The target here is a nitrogen regulatory protein from Clostridia, a member of a family that helps bacteria sense their nitrogen status. The binder is a nanobody of 120 residues, numbered straight along the chain.

Target sequence: MKKLEIITRPEKLDIVKRILAKNEYSGMTVTAAMGCGHQKGVLKEFEQLNLDINLLPKIQIMTVVMDEDAEDIIQELQQQLSTGAVGDGKIFVSDVMDVIRIRTGERGEKTL

Starting nanobody: EVQLVESGGGLVQPGGSLRLSCAASGFTLSAVDSAWFRQAPGKEREFVAESFKRGREIYGASVVGRFTMSRDDSKNTVYLQMNSLRAEDTAVYYCAATSFGSKSIDFAYWGQGTLVTVSS

Every structure below is a computer model, and better or worse means a computed judgment of the interface, not a measured affinity. Whether any of these designs really binds is unknown.

In the model, the nanobody sits on a mostly helical patch of the target. That patch mixes positive residues (K17, R18, K22), negative ones (D14, E24, E76), and the smaller or neutral I15, I19, A21 and Q80.

The binder meets it with three regions. From CDR1, D33 forms a salt bridge with target K22. From CDR2, E50 pairs with target R18, R54 pairs with target E24, F52 lies against A21 and K22, and I58 covers K17, R18 and A21. R56 hydrogen-bonds to the backbone of target Y25, and the backbone of Y59 bonds to K17.

From CDR3, the backbones of S102 and S104 bond to target K22. I105 nestles among R18, I19 and Q80 while its backbone bonds to R18 and E76. D106 hydrogen-bonds to Q80, and F107 rests on R18, as does framework residue F47, which also touches D14.

### Variant 1: D33N, K53R, R54N

Under D33N, K53R and R54N, binding to the target was predicted to be worse. D33, in CDR1, had a salt bridge with target K22, and N33 made no lasting contact. In CDR2, R54 had paired with target E24, while N54 only grazed it. K53 touched nothing on the target, and neither did R53. The backbone bond to K22 moved from S102 to K103. Asparagine carries no charge, so losing two charge pairs at once probably hurt, though the trio can't say which one counted. The starting design stayed the best so far.

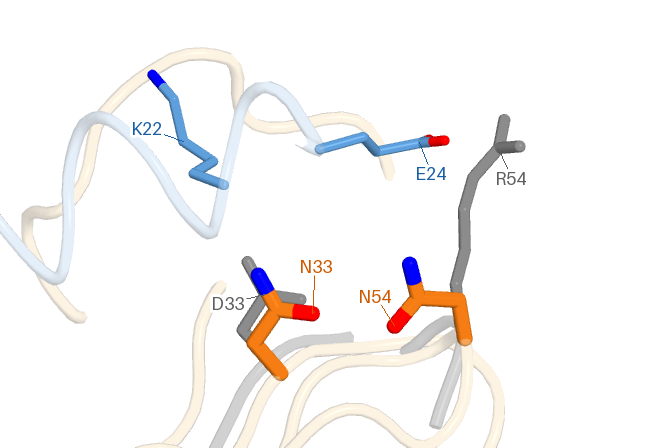
Close-up of D33N and R54N with target residues K22 and E24; the old side chains are gray, the new ones orange and the target's residues blue. Throughout, dashed lines are the polar contacts of just the one model drawn; the text goes by what most predictions agree on, which may be fewer bonds.

### Variant 2: E50G

Tried E50G; binding to the target dropped sharply, per model. E50 sits at the start of CDR2, where its negative side chain formed a salt bridge with the target's positive R18. Glycine has no side chain to offer, and the model no longer settled on a binding arrangement it could trust. With only one change made, the loss traces to this position, most likely because R18 was left without its partner. The change was dropped.

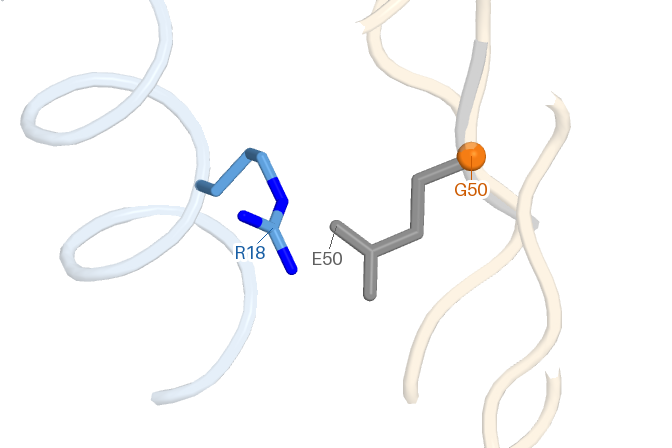
Close-up of E50G laid onto the earlier design's pose, with target residue R18.

### Variant 3: F52D, D106E, F107W

Outcome of F52D, D106E and F107W: predicted to strongly destabilize the complex with the target. In the best design so far, F52 in CDR2 lay against target A21 and K22, D106 in CDR3 hydrogen-bonded to Q80, and F107 next to it rested on R18. The model gave no reliable placement for the variant, so the new contacts can't be read. Swapping a large aromatic for a small charged residue at 52 is a plausible cause, but the other two changes can't be cleared. The starting design still led.

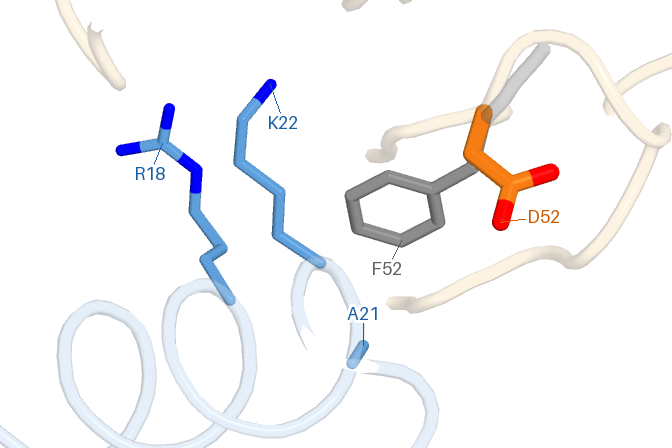
Close-up of F52D laid onto the earlier design's pose, with target residues R18, A21 and K22.

### Variant 4: F52Y, S102W, S104T

Under F52Y, S102W and S104T, binding to the target was predicted to be much worse. F52 had covered target A21 and K22 from CDR2, and the backbones of S102 and S104 in CDR3 had both bonded to K22. None of this could be traced in the variant, whose docking the model did not trust. Tryptophan is far bulkier than serine, so crowding at 102 is one possible reason. The three changes were never separated here, and none was kept.

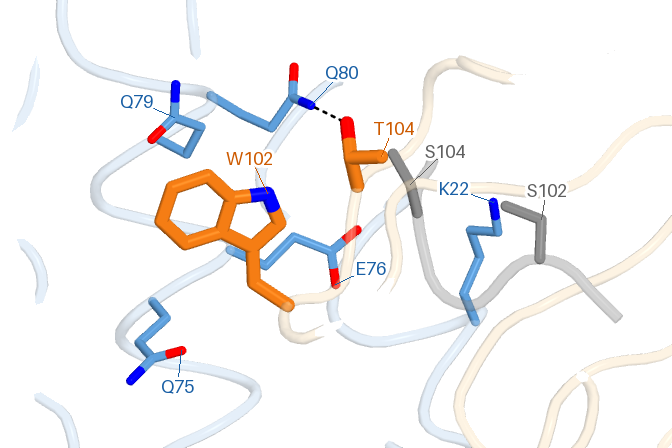
Close-up of S102W and S104T with target residues K22, Q75, E76, Q79 and Q80.

### Variant 5: R56Y, I58L, I105Y

Tried R56Y, I58L and I105Y; binding to the target dropped, per model. R56 and I58 are in CDR2, where R56 had bonded to the backbone of target Y25 and I58 had covered K17, R18 and A21. I105, in CDR3, had sat among R18, I19 and Q80. The prediction for the variant was too uncertain to show what replaced those contacts. Tyrosine is larger and more polar than isoleucine, so it may have suited the 105 site poorly, but that is a guess within a trio. The best design was unchanged.

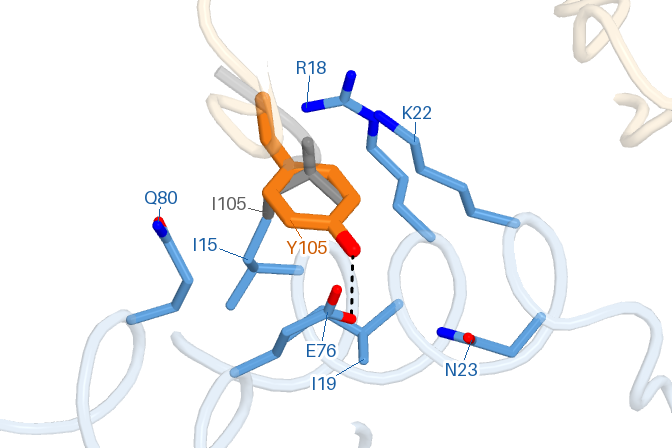
Close-up of I105Y with target residues I15, R18, I19, K22, N23, E76 and Q80.

### Variant 6: D106N

Outcome of D106N: predicted to stabilize the complex with the target. D106 in CDR3 had hydrogen-bonded to target Q80, and N106 kept that bond. The listed contacts therefore don't explain the gain. What did change was charge: asparagine is neutral, and shedding a negative charge in a site that includes target E76 may have helped. As a single change it gets the credit, and D106N was carried forward into the new best design.

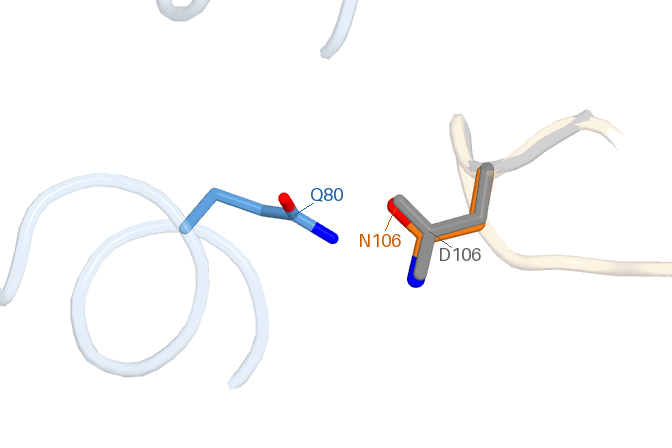
Close-up of D106N with target residue Q80.

### Variant 7: R54N, R56I, S104T

Under R54N, R56I and S104T, binding to the target was predicted to be better. In CDR2, R54 gave up its salt bridge with target E24, but the side chain of N54 bonded to the backbone of A21 and K22 and still touched E24. R56 had bonded to the backbone of A21 and leaned on A21 and E24, and I56 kept the leaning without the bond. In CDR3, S104 had bonded to E76 through its side chain. T104 rested against E76 instead, and its backbone bond to K22 survived. F52 also reached R18.

The likely gist is that smaller, uncharged side chains could still use this surface, though the credit belongs to the set. All three changes were carried forward.

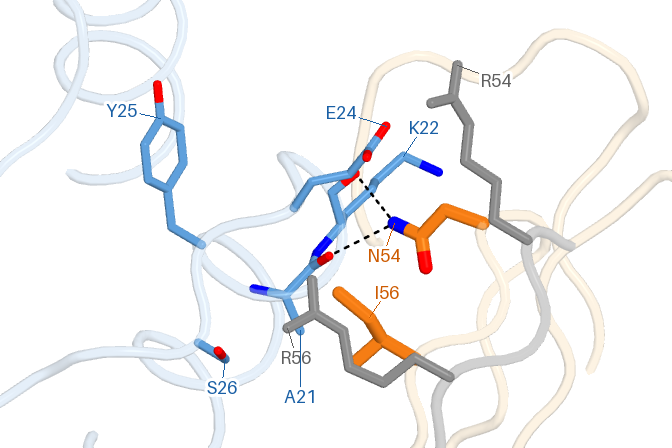
Close-up of R54N and R56I with target residues A21, K22, E24, Y25 and S26.

### Variant 8: E57T, T98S, F107L

Tried E57T, T98S and F107L; binding to the target rose, per model. E57 in CDR2 and T98 in CDR3 had no lasting contact with the target, and neither did their replacements. F107 had rested on target R18, while L107 only brushed it, and framework residue F37 now made contact with R18. I56 lost its touch on A21, and T104 lost its backbone bond to K22.

On paper that is hardly a richer interface, so the contacts don't account for the gain. The smaller leucine may have given F37 room to reach R18. All three changes were kept, making this the new best design.

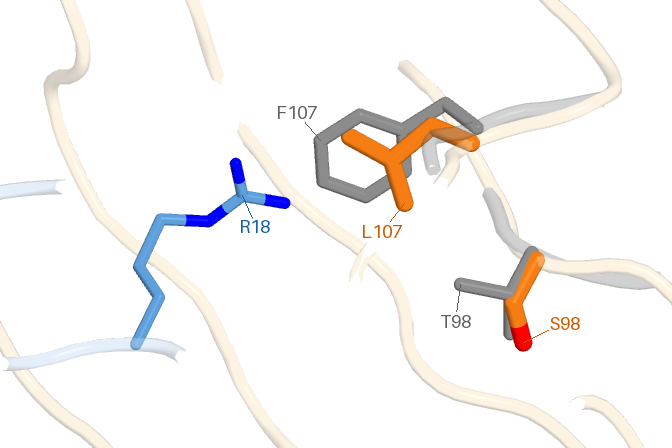
Close-up of T98S and F107L with target residue R18.

### Variant 9: T104S, N106D, L107P

Outcome of T104S, N106D and L107P: predicted to destabilize the complex with the target. All three sit in CDR3, and the first two restored the starting residues. T104 had rested against target E76, while S104 made only faint contact with K22, E76 and Q80. D106 kept the bond to Q80, and P107 brushed R18 much as leucine had. K103 gained a salt bridge with target D72, but F37 lost R18 and I105 lost K22. The negative charge back at 106 may have contributed, in line with the earlier gain from D106N. The best design so far stood.

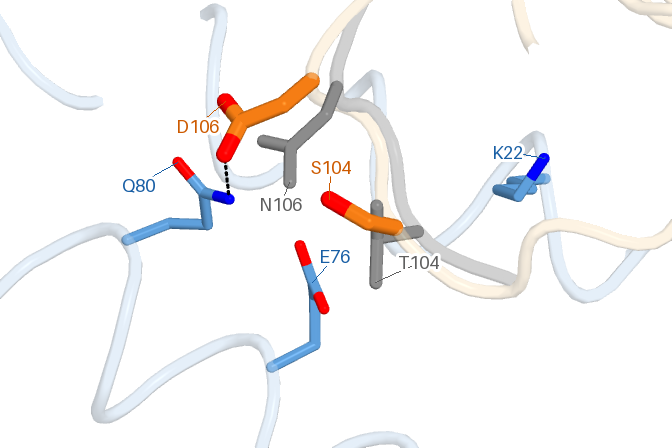
Close-up of T104S and N106D with target residues K22, E76 and Q80.

### Variant 10: T104N

Under T104N, binding to the target was predicted to be essentially unaffected. T104 in CDR3 had rested against target E76, and N104 did the same. The one listed loss was F37's contact with R18, which evidently cost little in the model. Threonine and asparagine are both fairly small, polar and uncharged, which probably explains why the swap was tolerated. With no gain predicted, T104 stayed in the best design.

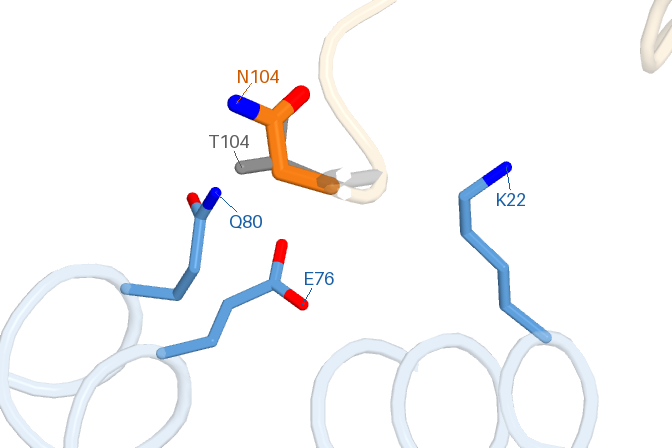
Close-up of T104N with target residues K22, E76 and Q80.

### Variant 11: F52V, N54E, T104E

Tried F52V, N54E and T104E; binding to the target dropped sharply, per model. F52 had touched target R18, A21 and K22, N54 had bonded to the backbone of A21 and K22 while touching E24, and T104 had rested against E76. The variant had no dependable pose from which to read new contacts. Both new glutamates would have been placed near acidic target residues, E24 and E76, so repulsion between like charges is a reasonable suspect. The smaller valine at 52 may also have mattered. None of the three was kept.

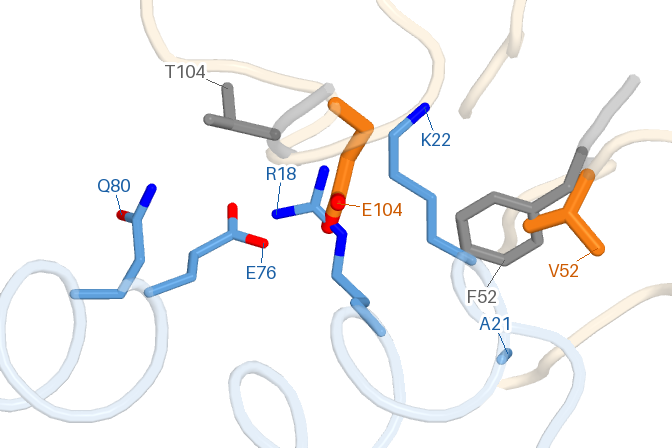
Close-up of F52V and T104E laid onto the earlier design's pose, with target residues R18, A21, K22, E76 and Q80.

### Variant 12: F52M, S102D, T104K

Outcome of F52M, S102D and T104K: predicted to strongly destabilize the complex with the target. F52 in CDR2 had covered target R18, A21 and K22. In CDR3, the backbone of S102 had bonded to K22, and T104 had rested against E76. The model could not place the variant with any confidence. Methionine is greasy but lacks the aromatic ring, which may be what was missed at 52, although three changes at once leave that open. The best design so far was retained.

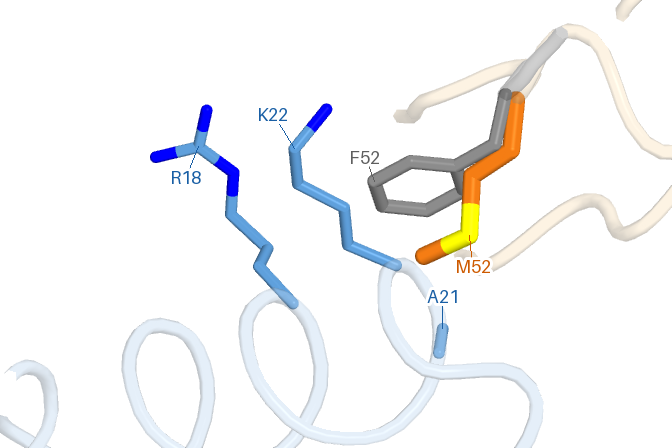
Close-up of F52M laid onto the earlier design's pose, with target residues R18, A21 and K22.

### Variant 13: I105E

Under I105E, binding to the target was predicted to be much worse. I105 was the busiest residue in CDR3: its side chain touched target R18, I19, K22 and Q80, and its backbone bonded to R18 and E76. With glutamate there, no credible binding arrangement emerged. This was a single change, so the loss belongs to position 105. A charged side chain is probably a poor stand-in for a greasy one that was in contact on several sides. I105 stayed.

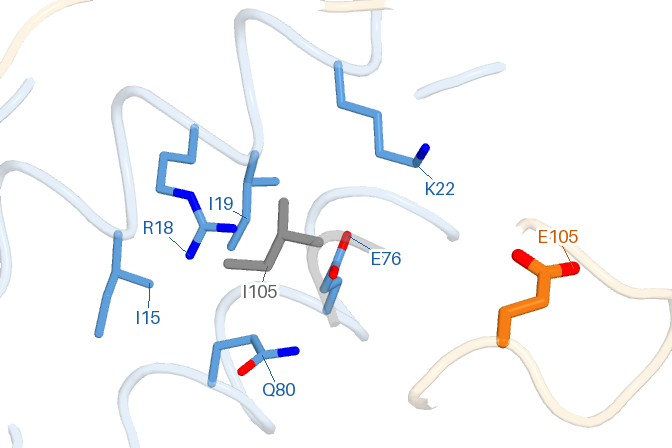
Close-up of I105E laid onto the earlier design's pose, with target residues I15, R18, I19, K22, E76 and Q80.

### Variant 14: S102E, K103Q, L107E

Tried S102E, K103Q and L107E; binding to the target dropped sharply, per model. All three are in CDR3. The backbone of S102 had bonded to target K22, K103 had lightly touched K22 and E76, and L107 had brushed R18. The new contacts could not be resolved. On charge alone, acids near K22 and R18 might have looked welcome, so the old contacts don't explain the size of this loss, nor which change drove it. The best design did not move.

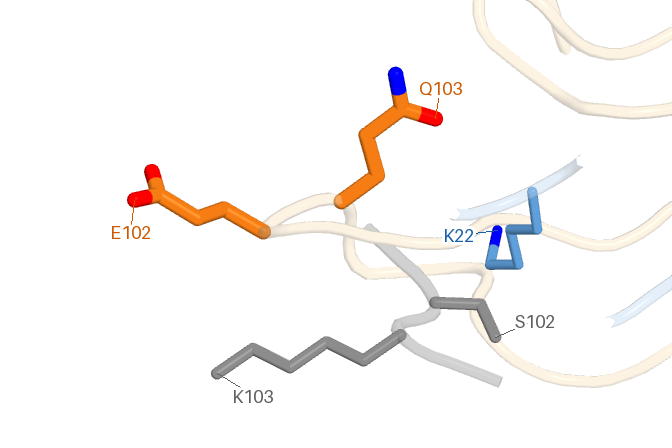
Close-up of S102E and K103Q laid onto the earlier design's pose, with target residue K22.

### Variant 15: N54D, I56R, L107W

Outcome of N54D, I56R and L107W: predicted to strongly destabilize the complex with the target. In CDR2, N54 had bonded to the backbone of target A21 and K22 and touched E24, and I56 had also rested on E24. L107 in CDR3 had just brushed R18. No trustworthy pose came back. Aspartate puts a negative charge near target E24, so repulsion may have played a part, but the larger residues at 56 and 107 are equally open to blame. All three were dropped.

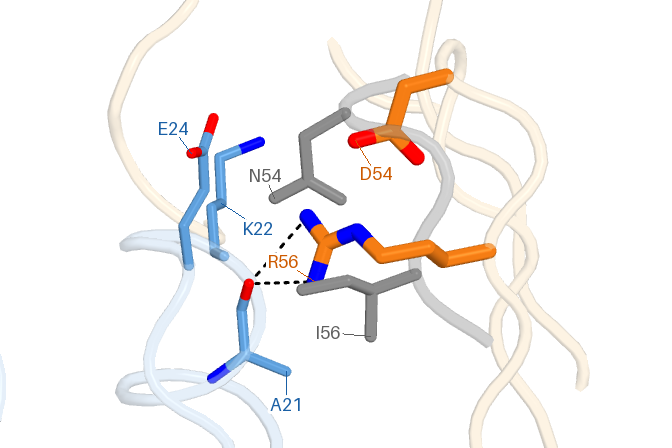
Close-up of N54D and I56R with target residues A21, K22 and E24.

### Variant 16: L107N

Under L107N, binding to the target was predicted to be much worse. L107, late in CDR3, had only a faint contact with target R18, yet replacing it alone left the model without a pose it could stand behind. So slight a contact doesn't explain so large a drop. Leucine and asparagine are close in size but very different in polarity, so the greasy character of 107 probably matters beyond what it touches on the target. L107 stayed in the best design.

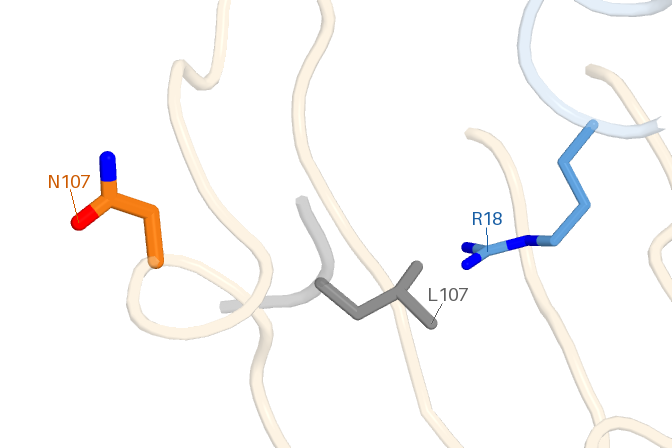
Close-up of L107N laid onto the earlier design's pose, with target residue R18.

### Variant 17: N54Y, I56V, S102D

Tried N54Y, I56V and S102D; binding to the target held about steady, per model. In CDR2, the side chain of Y54 kept a bond to the backbone of target A21 and touched A21 and E24, though the bond to K22's backbone went. V56, a shorter side chain than isoleucine, lost its contact with E24. In CDR3, D102 kept the backbone bond to K22, which doesn't depend on the side chain. T104 gained a backbone bond to K22, while F52 lost R18. The small gains and losses seem to have cancelled out. Nothing was carried forward.

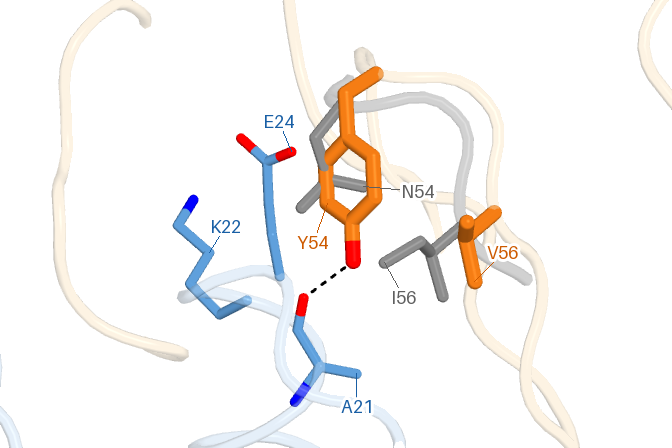
Close-up of N54Y and I56V with target residues A21, K22 and E24.

### Variant 18: E50Q, S102N, L107P

Outcome of E50Q, S102N and L107P: predicted to strongly destabilize the complex with the target. E50 had its salt bridge with target R18, the backbone of S102 bonded to K22, and L107 brushed R18. The variant's pose was too uncertain to interpret. Glutamine is nearly the size of glutamate but uncharged, so losing the charge opposite R18 is the likeliest culprit, in keeping with E50G. The other two changes can't be ruled out. E50 remained.

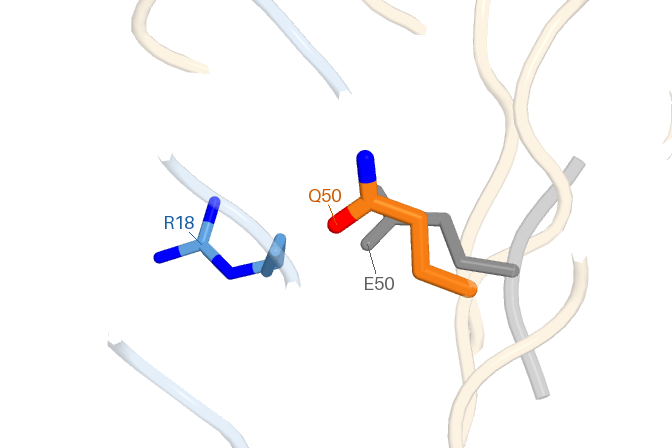
Close-up of E50Q with target residue R18.

### Variant 19: S34A, K53R, T104S

Under S34A, K53R and T104S, binding to the target was predicted to be about the same. S34 in CDR1 and K53 in CDR2 made no lasting contact with the target, and neither did A34 or R53. In CDR3, T104 had rested against target E76, while S104 made only light contact with K22, E76 and Q80. Serine is slightly smaller than threonine, which fits the weaker touch, and the model charged little for it. The best design so far kept its own residues.

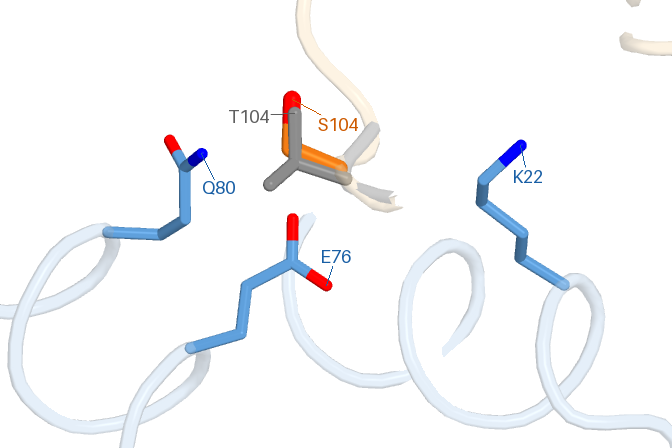
Close-up of T104S with target residues K22, E76 and Q80.

### Where the design ended up

The overall best was the variant that added E57T, T98S and F107L to the earlier D106N, R54N, R56I and S104T. It was predicted to be far better than the starting design, with a confident modelled interface.

Final nanobody: EVQLVESGGGLVQPGGSLRLSCAASGFTLSAVDSAWFRQAPGKEREFVAESFKNGITIYGASVVGRFTMSRDDSKNTVYLQMNSLRAEDTAVYYCAASSFGSKTINLAYWGQGTLVTVSS

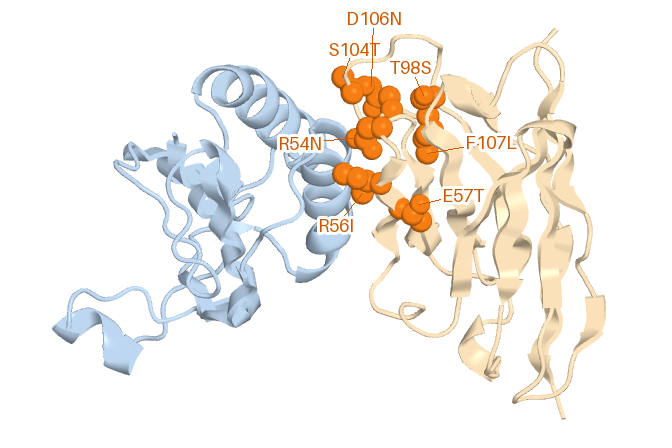
The whole final complex, with the target in pale blue, the binder in pale orange, and the side chains that differ from the start as orange spheres.

### What this target wants from a binder

The predictions favor a negative residue at 50, facing target R18. Removing it alone was very costly, and E50Q fell in a failed trio. D33 opposite K22 looks worth keeping too, though its only test came alongside other changes.

Position 105 wants a greasy side chain, since isoleucine sits among R18, I19, K22 and Q80 and glutamate alone ruined the prediction. Position 107 also seems to want a greasy residue of moderate size: leucine came in with a gain, and asparagine alone failed badly. Phenylalanine at 52 is the safest choice, since every replacement tried there went badly, though always in company.

At 106, neutral asparagine is favored over aspartate, with the bond to Q80 intact. At 54, asparagine or tyrosine can reach the target's backbone, while acids near E24 appeared only in failures. Position 104 accepts small, uncharged polar residues beside E76, and the charged ones appeared only in failed sets. At 56, isoleucine or valine looks acceptable.

The backbone bond from 102 to K22 survived a change to aspartate, so that side chain has some freedom, but bulky tryptophan there remains a risk. Above all, the predictions advise against stripping the charge that faces R18, or putting polar or charged groups where CDR3 is greasy.